The binder covers a surface of the ribonuclease P protein component from Bacillales that takes in parts of two helices, several strands and nearby loops. Arginines and lysines are plentiful here, interspersed with aromatic and small side chains. The starting design is a 68-residue minibinder with three helices.

Target sequence: MKRTYRLRNRRDFASVFKYGKSTANRYFVLYVLNKREEGSVRIGISVSKKVAKRAVDRNRVKRLVKEVVRQWIGQLPDGVDLIIIARKAAVGLNYRQTEQQLVHVFKKARLDVRDSDAPKR

Starting binder sequence: EISDEELKKKIIEMYEEVVDLIEKGEAGREELIKFAKEFEEIAEKVENEELYDIAMVIADQAEEYLEQ

The two are predicted to dock like this:
Amino acid sequence: MKRTYRLRNRRDFASVFKYGKSTANRYFVLYVLNKREEGSVRIGISVSKKVAKRAVDRNRVKRLVKEVVRQWIGQLPDGVDLIIIARKAAVGLNYRQTEQQLVHVFKKARLDVRDSDAPKR
Amino acid sequence: EISDEELKKKIIEMYEEVVDLIEKGEAGREELIKFAKEFEEIAEKVENEELYDIAMVIADQAEEYLEQ
């Protein structure tokens, strides 16, 4: 079974915005859609031009978020589609700061993830 | 008086219409530019930060399609 899945389809984004529930902190907005079917978790990441005008800056934020999420993908429930939207405050965060804020917003959405104590087995 | 929930539904319905046109190959360049501008204008008027974020994501996706 694949461990990392990306949500990239525009129609799937529309479905998550339409049926999902949002939670936010200063740095990120998190949409969560619990699907009624079996399937692996899928995660979409969006950084708009209003957040970071240069593509290199947007791609850096996306890369940091991907790296953080990759560490906990196995802790996330199956059958869930997620969209992570970066806010302007997220630009310029390093890896640890990005992880801290993602852990915070995921916990706020009741998706507990562990940044330092991930299960070893 | 439109609630934030009703406005969100309206924004998403507009987005679904754009996605339908793109998937059918019926989305004209000028029409997509107009949609992107409409979503940006909506984002500028809303006070709800989450609706702002959604509208800007949608506007960027329309523009990304144009740039390929």

All structures and binding effects described here are predicted by computation, not measured. Each mutant is made from, and compared with, the working design, meaning the best binder so far. Residues belong to the binder unless identified as the target's.

## Mutant 1

Met56, in helix 3, lies against target Ser48 and Lys50, while Gln68, at the chain's end, has no lasting partner on the target. What is the expected binding outcome of Met56 to Leu with Gln68 to Glu?

Result: Probably much improved binding. Leu56 keeps the contact with target Lys50 but not Ser48, and Glu68 forms a salt bridge with target Arg10. An extra acid plausibly suits this basic surface, though the two mutations share the credit. Both enter the working design.

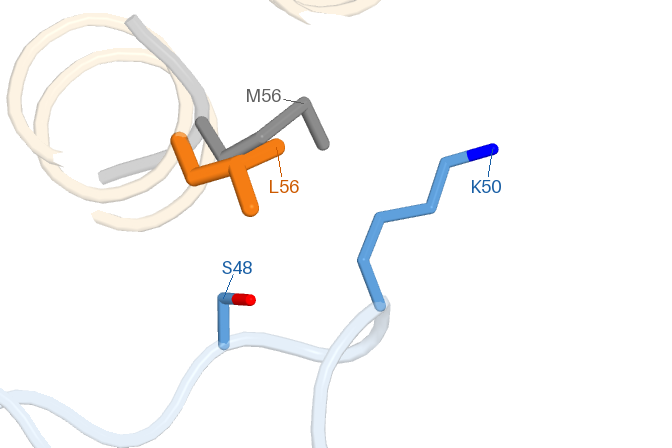
Met56 to Leu beside target Ser48 and Lys50, with the old side chain gray, the new one orange and the target's residues blue. In every panel, a dashed line is a polar contact in that particular model; the text counts only contacts that most of the models share.

## Mutant 2

Asp20 in helix 1 and Glu44 in helix 2 form salt bridges with target Arg11 and Lys50, respectively. Glu50 in helix 3 rests against target Tyr31 and hydrogen-bonds to it. Might a mutant combining Asp20 to Glu, Glu44 to Lys and Glu50 to Thr be expected to bind more poorly?

Result: Yes, far poorer binding is expected. Both salt bridges disappear. Thr50 still touches target Tyr31, but without the hydrogen bond. Losing these polar links probably outweighs a new contact between Asp53 and target Val29. The working design stands.

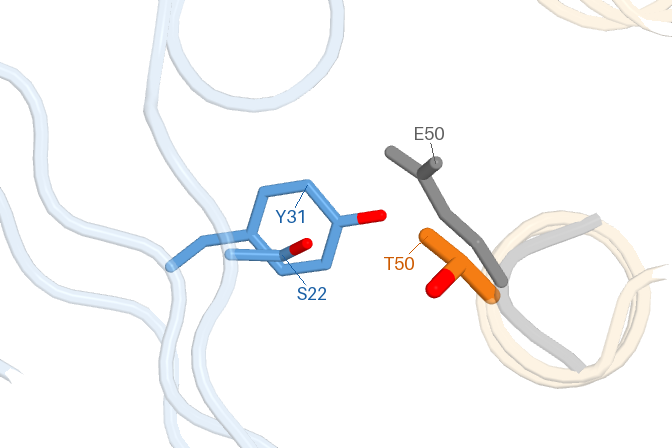
Glu50 to Thr, shown with target Ser22 and Tyr31.

## Mutant 3

Tyr15, in helix 1, sits against target Arg10 and Ala14 and hydrogen-bonds to that arginine's backbone. Is a gain, a loss or no change predicted from Tyr15 to Phe?

Result: A predicted gain. Without its hydroxyl, the ring gives up the hydrogen bond and settles against target Phe13 and Ala14, while Gln61 picks up contact with target Arg10. The likely explanation is that a wholly nonpolar ring fits this patch better. Phe15 is carried forward.

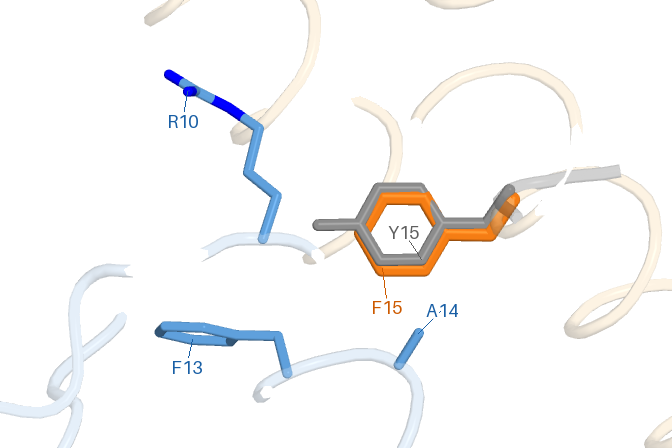
Tyr15 to Phe among target Arg10, Phe13 and Ala14.

## Mutant 4

Along helix 3, Glu50 hydrogen-bonds to target Tyr31, Asp53 pairs with target Arg87, and Leu56 leans on target Lys50. How is binding expected to respond to Glu50 to Asp, Asp53 to Glu and Leu56 to Ala together?

Result: Probably greatly diminished binding. Glu53 keeps the salt bridge and reaches target Val29, but Asp50 and Ala56 only graze the target. Tyr52 now meets target Lys50, while Val57 loses target Phe13 and Gln61 loosens against target Arg10. The two shortened side chains may lack the necessary reach. None of the three is kept.

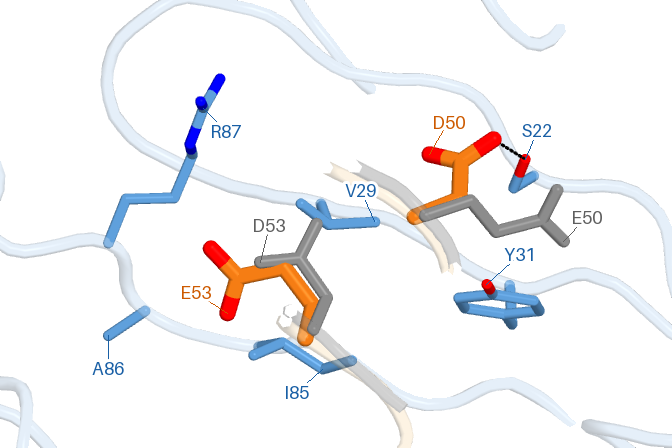
Asp53 to Glu and Glu50 to Asp, with target residues including Val29, Tyr31 and Arg87.

## Mutant 5

Glu23 in helix 1 and Glu49 in helix 3 pair with target Arg11 and Arg87, respectively, and Leu56 touches target Lys50. Might Glu23 to Asp, Glu49 to Lys and Leu56 to Val be expected to weaken binding?

Result: Yes, binding should be much weaker. Asp23 retains its salt bridge and Val56 contacts target Ser48 and Lys50, but Lys49 hardly meets target Arg87. The charge reversal is a natural suspect, although valine's modest helix propensity could also contribute. The mutant is set aside.

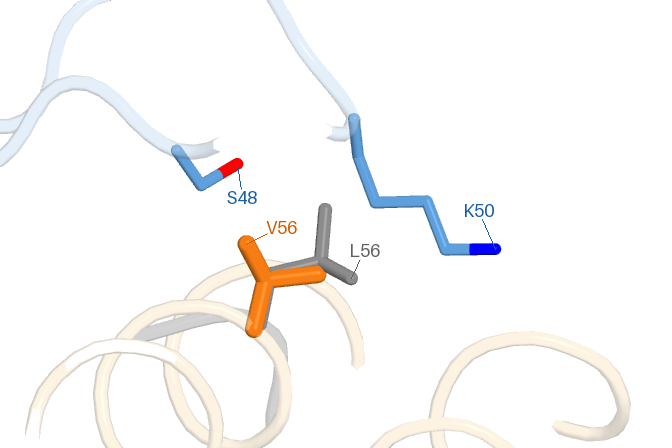
Leu56 to Val next to target Ser48 and Lys50.

## Mutant 6

In helix 3, Asp53 forms a salt bridge with target Arg87, and Gln61 lies against target Arg10, with which it shares a backbone hydrogen bond. Gain, loss or no change in predicted binding from Asp53 to Glu with Gln61 to Leu?

Result: A predicted loss. The salt bridge and hydrogen bond survive, but Leu61 rests on target Phe13 instead, and Val57 loses touch with that ring. The fit may have shifted unfavorably, though neither mutation can be singled out. The working design is unchanged.

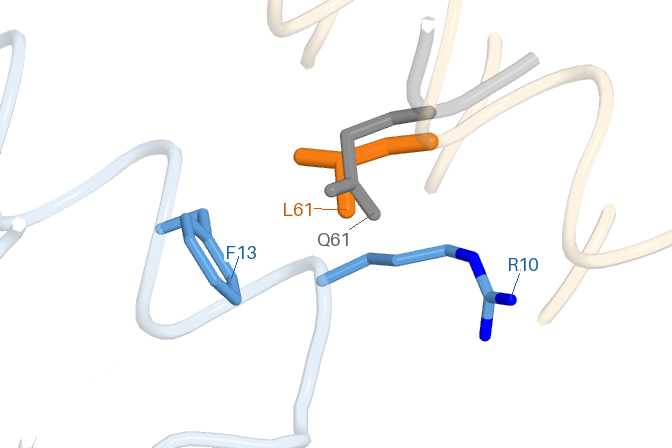
Gln61 to Leu near target Arg10 and Phe13.

## Mutant 7

Glu50 both touches and hydrogen-bonds to Tyr31 on a target strand. What is the expected outcome of Glu50 to Leu alone?

Result: Probably diminished binding. Leucine cannot make the hydrogen bond and moves to target Val29. Asp53 also meets that valine, while Val57 loses target Phe13. In this setting, the added nonpolar contact apparently fails to repay what is given up. Glu50 stays.

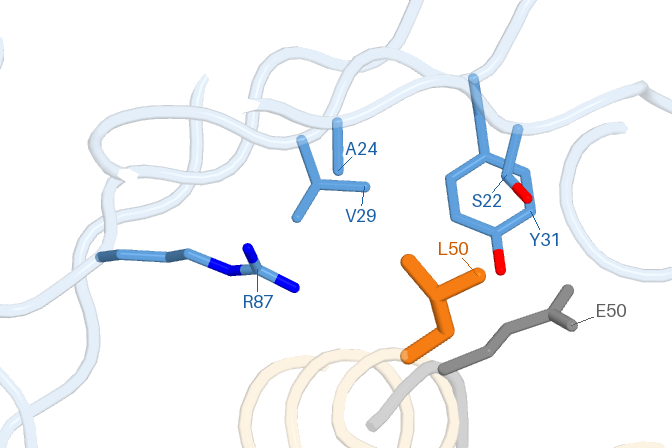
Glu50 to Leu, with target residues including Ser22, Val29 and Tyr31.

## Mutant 8

Glu67, near the end of helix 3, pairs with target Lys49 in the starting design but has no persistent partner in the working design. Might Glu67 to Gln be expected to bind more poorly?

Result: No; predicted binding is similar. Gln67 also stays free of the target, so removing the charge probably costs little. The working design keeps Glu67.

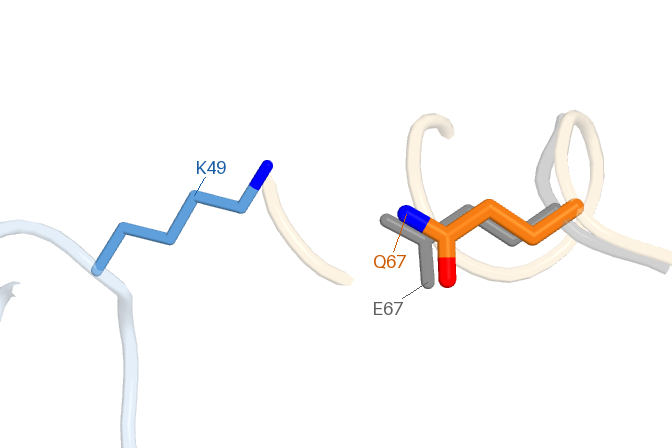
Glu67 to Gln, shown with target Lys49.

## Mutant 9

Met14 belongs to helix 1 and does not consistently touch the target. Does Met14 to Arg bring a predicted gain, a loss or no change?

Result: A predicted loss. Arg14 finds no partner either, so the contacts offer no explanation. It might disturb the binder's own packing or add unwelcome positive charge. Met14 is retained.

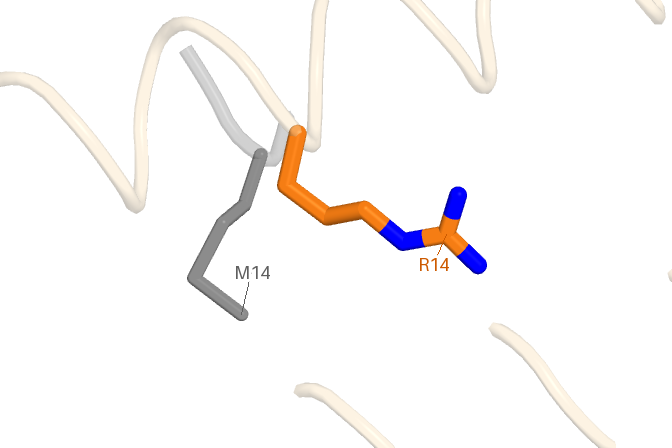
Met14 to Arg, with no target residue near enough to be drawn.

## Mutant 10

Glu16, in helix 1, forms a salt bridge with target Lys18. What binding outcome is expected from Glu16 to Asp?

Result: Probably severely diminished binding. Asp16 loses the salt bridge and merely brushes target Arg11 and Ala14. The charge is the same, so being one methylene shorter probably leaves it unable to reach the lysine. Glu16 remains.

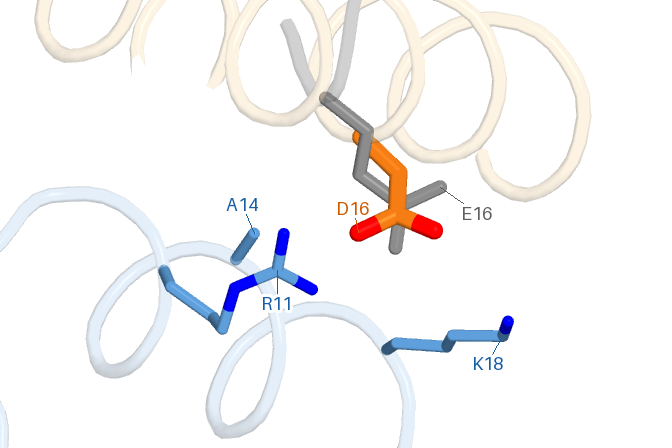
Glu16 to Asp amid target Arg11, Ala14 and Lys18.

## Mutant 11

In helix 3, Asp53 pairs with target Arg87, while Glu63 runs alongside target Lys49 and pairs with it. Might Asp53 to Leu with Glu63 to Asp be expected to bind less well?

Result: Yes, poorer binding is expected. Leu53 exchanges its salt bridge for nonpolar contact with target Val29, and Asp63 scarcely reaches target Lys49. Either broken charge pair could account for the decline. Neither mutation is adopted.

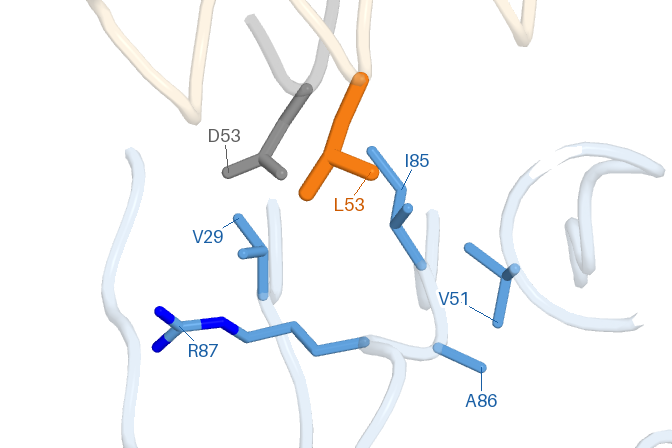
Asp53 to Leu, with target residues including Val29, Ile85 and Arg87.

## Mutant 12

Asp20, in helix 1, forms a salt bridge with target Arg11. Gain, loss or no change in modelled binding from Asp20 to Gln?

Result: A modelled loss. Neutral Gln20 has no lasting hold on the target. Glutamate, tried here with other mutations, also gave up the bridge, suggesting that aspartate's length matters along with its charge. Asp20 stays.

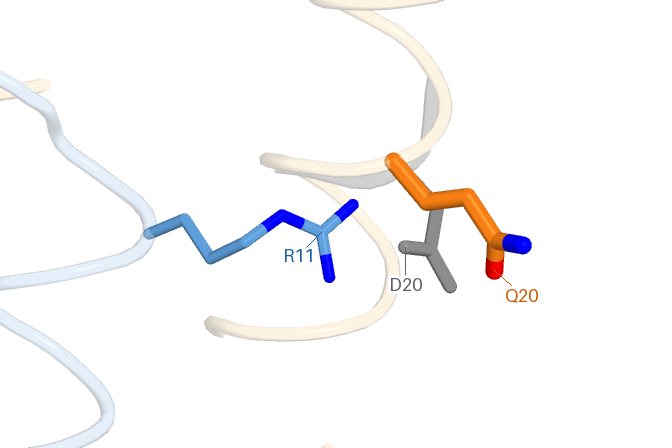
Asp20 to Gln opposite target Arg11.

## Mutant 13

In helix 1, Phe15 contacts target Phe13 and Ala14, and Val19 contacts target Arg10 and Arg11. Tyr65 in helix 3 also rests on target Arg10. What is the expected binding outcome of Phe15 to Met, Val19 to Gln and Tyr65 to Asp?

Result: Probably much diminished binding, despite several new contacts. Met15 additionally reaches target Arg10 and Phe17, Gln19 keeps both arginines, and Asp60 gains a hydrogen bond to target Ser46. Asp65 pairs with target Arg10, but Glu68 loses that same pairing. The contacts do not readily explain the drop; flexible side chains may fit less snugly than the original ring and valine. The working design stands.

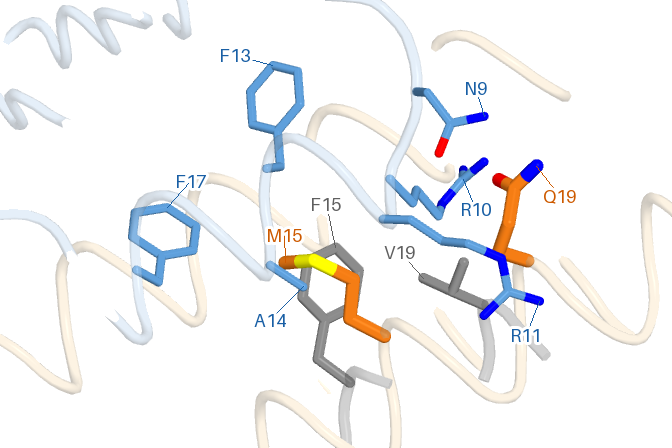
Phe15 to Met and Val19 to Gln, with target residues including Arg10, Arg11, Phe13, Ala14 and Phe17.

## Mutant 14

Glu16 pairs with Lys18 on a target helix. Might the Glu16 to Arg mutant be expected to bind more poorly?

Result: Yes, weaker binding is predicted. Arg16 brings positive charge close to target Arg11 and Lys18, so repulsion probably replaces attraction. Aspartate fared worse still, so charge alone is not the explanation; what both substitutes lack is the bridge to the lysine. Glu16 is kept.

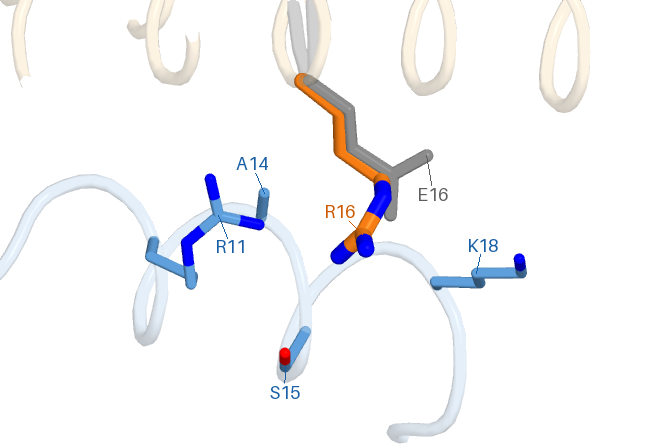
Glu16 to Arg near target Arg11, Ala14, Ser15 and Lys18.

## Mutant 15

In helix 3, Asp60 touches target Ser48. Gln61 and Tyr65 both lie against target Arg10, the glutamine also sharing a backbone hydrogen bond with it. Is a gain, a loss or no change predicted from Asp60 to Gln, Gln61 to Leu and Tyr65 to Lys?

Result: A predicted gain. Gln60 keeps target Ser48 and adds a hydrogen bond to the backbone of target Lys49. Leu61 meets target Phe13 while preserving the backbone bond, and Lys65 stays against target Arg10. The new hydrogen bond may help, but no mutation is isolated, and Leu61 also appeared in a mutant predicted to be weaker. All three join the working design.

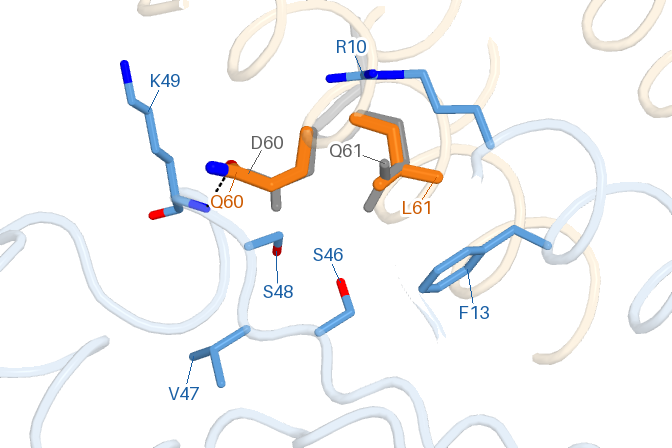
Asp60 to Gln and Gln61 to Leu, with target residues including Arg10, Phe13, Ser48 and Lys49.

## Mutant 16

In helix 2, Glu44 pairs with target Lys50, while Lys45 has no regular target partner. Glu50 hydrogen-bonds to target Tyr31. What is expected from Glu44 to Asp, Lys45 to Gly and Glu50 to Leu?

Result: Probably unchanged binding. Asp44 keeps the salt bridge and Gly45 stays clear of the target. Leu50 trades target Tyr31 for Ser22 and Val29, and Asp53 gains target Val29 and Ile85. Leu50 alone was unfavorable earlier, so the extra packing, companion mutations or updated background may compensate. The mutant is not adopted.

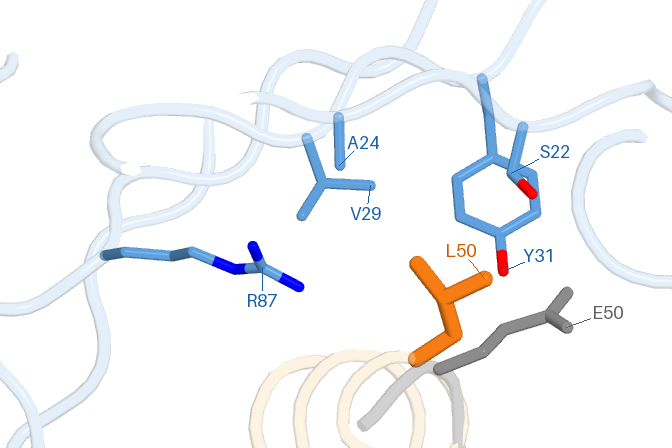
Glu50 to Leu, shown with target Ser22, Ala24, Val29, Tyr31 and Arg87.

## Mutant 17

Ile22 in helix 1 just skims target Arg10, and Glu49 in helix 3 pairs with target Arg87. Might Ile22 to Val with Glu49 to Gln be expected to weaken binding?

Result: Yes, poorer binding is expected. Val22 remains peripheral, and Gln49 loses the salt bridge. Phe15 also loses target Phe13, and Glu68 its pairing with target Arg10. Both mutants lacking an acid at position 49 decline, suggesting that the charge matters, though neither tests it alone. The working design stands.

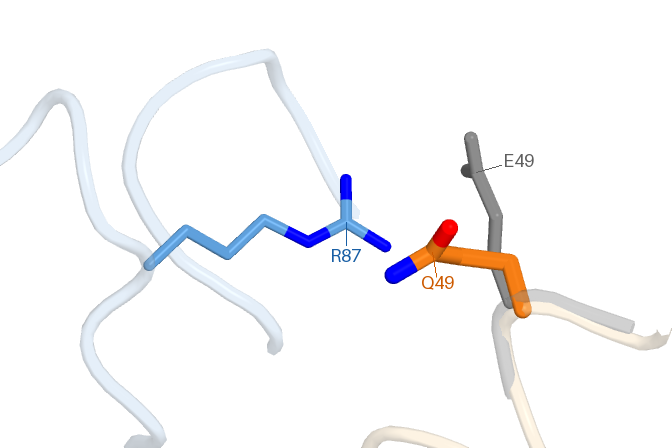
Glu49 to Gln beside target Arg87.

## Mutant 18

Tyr52, in helix 3, makes only glancing contact with target Lys50. Gain, loss or no change in predicted binding from Tyr52 to Asp?

Result: A predicted loss. Asp52 forms no salt bridge or other lasting target contact. So small a contact change explains little; the ring may support the binder's fold, and aspartate is a poor helix former. Tyr52 stays.

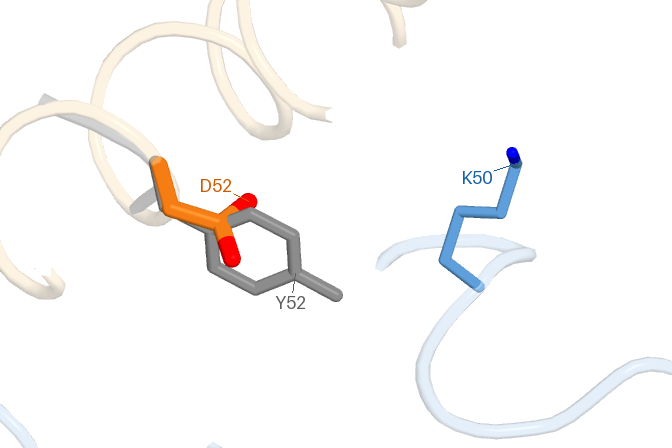
Tyr52 to Asp, shown with target Lys50.

## The final design and the target's preferences

The best design overall is mutant 15, which carries Tyr15 to Phe, Met56 to Leu, Asp60 to Gln, Gln61 to Leu, Tyr65 to Lys and Gln68 to Glu. It is predicted to bind far better than the starting design, with a confidently modelled interface.

Final binder sequence: EISDEELKKKIIEMFEEVVDLIEKGEAGREELIKFAKEFEEIAEKVENEELYDIALVIAQLAEEKLEE

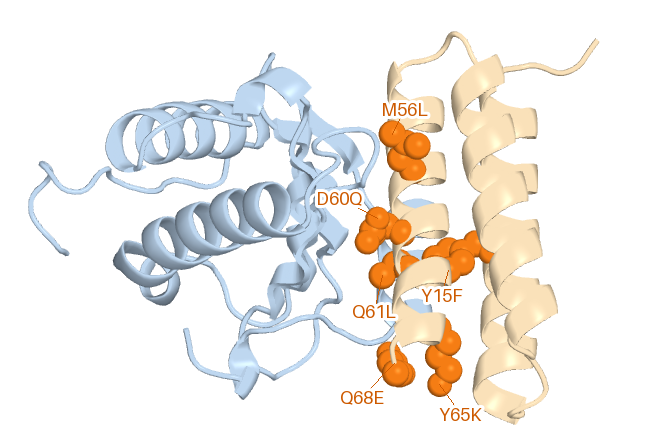
The whole final complex, with the target pale blue, the binder pale orange and the side chains that differ from the start as orange spheres.

The predictions favor a nonpolar center. Ile12, Phe15, Ile54, Val57 and Leu61 together cover target Phe13, Ala14, Phe17, Tyr31 and Ile85, with phenylalanine preferred over tyrosine at position 15. Val19 and Leu56 lie against the target's basic side chains, and Gln60 reaches its loop backbone.

Around that center, the predictions favor acids of the right length. The clearest cases are Glu16 for target Lys18 and Asp20 for target Arg11. Glu23 also pairs with target Arg11, an acid at position 44 with target Lys50, Glu49 and Asp53 with target Arg87, Glu63 with target Lys49, Glu64 with target Lys62, and Glu68 with target Arg10. Glu50 supplies a hydrogen bond to target Tyr31 that no tested substitute preserves.

The predictions argue against shortening Glu16, neutralizing or reversing paired acids, and adding an acid merely because a target lysine is nearby. They also favor keeping Met14 and Tyr52, although neither does much directly at the interface.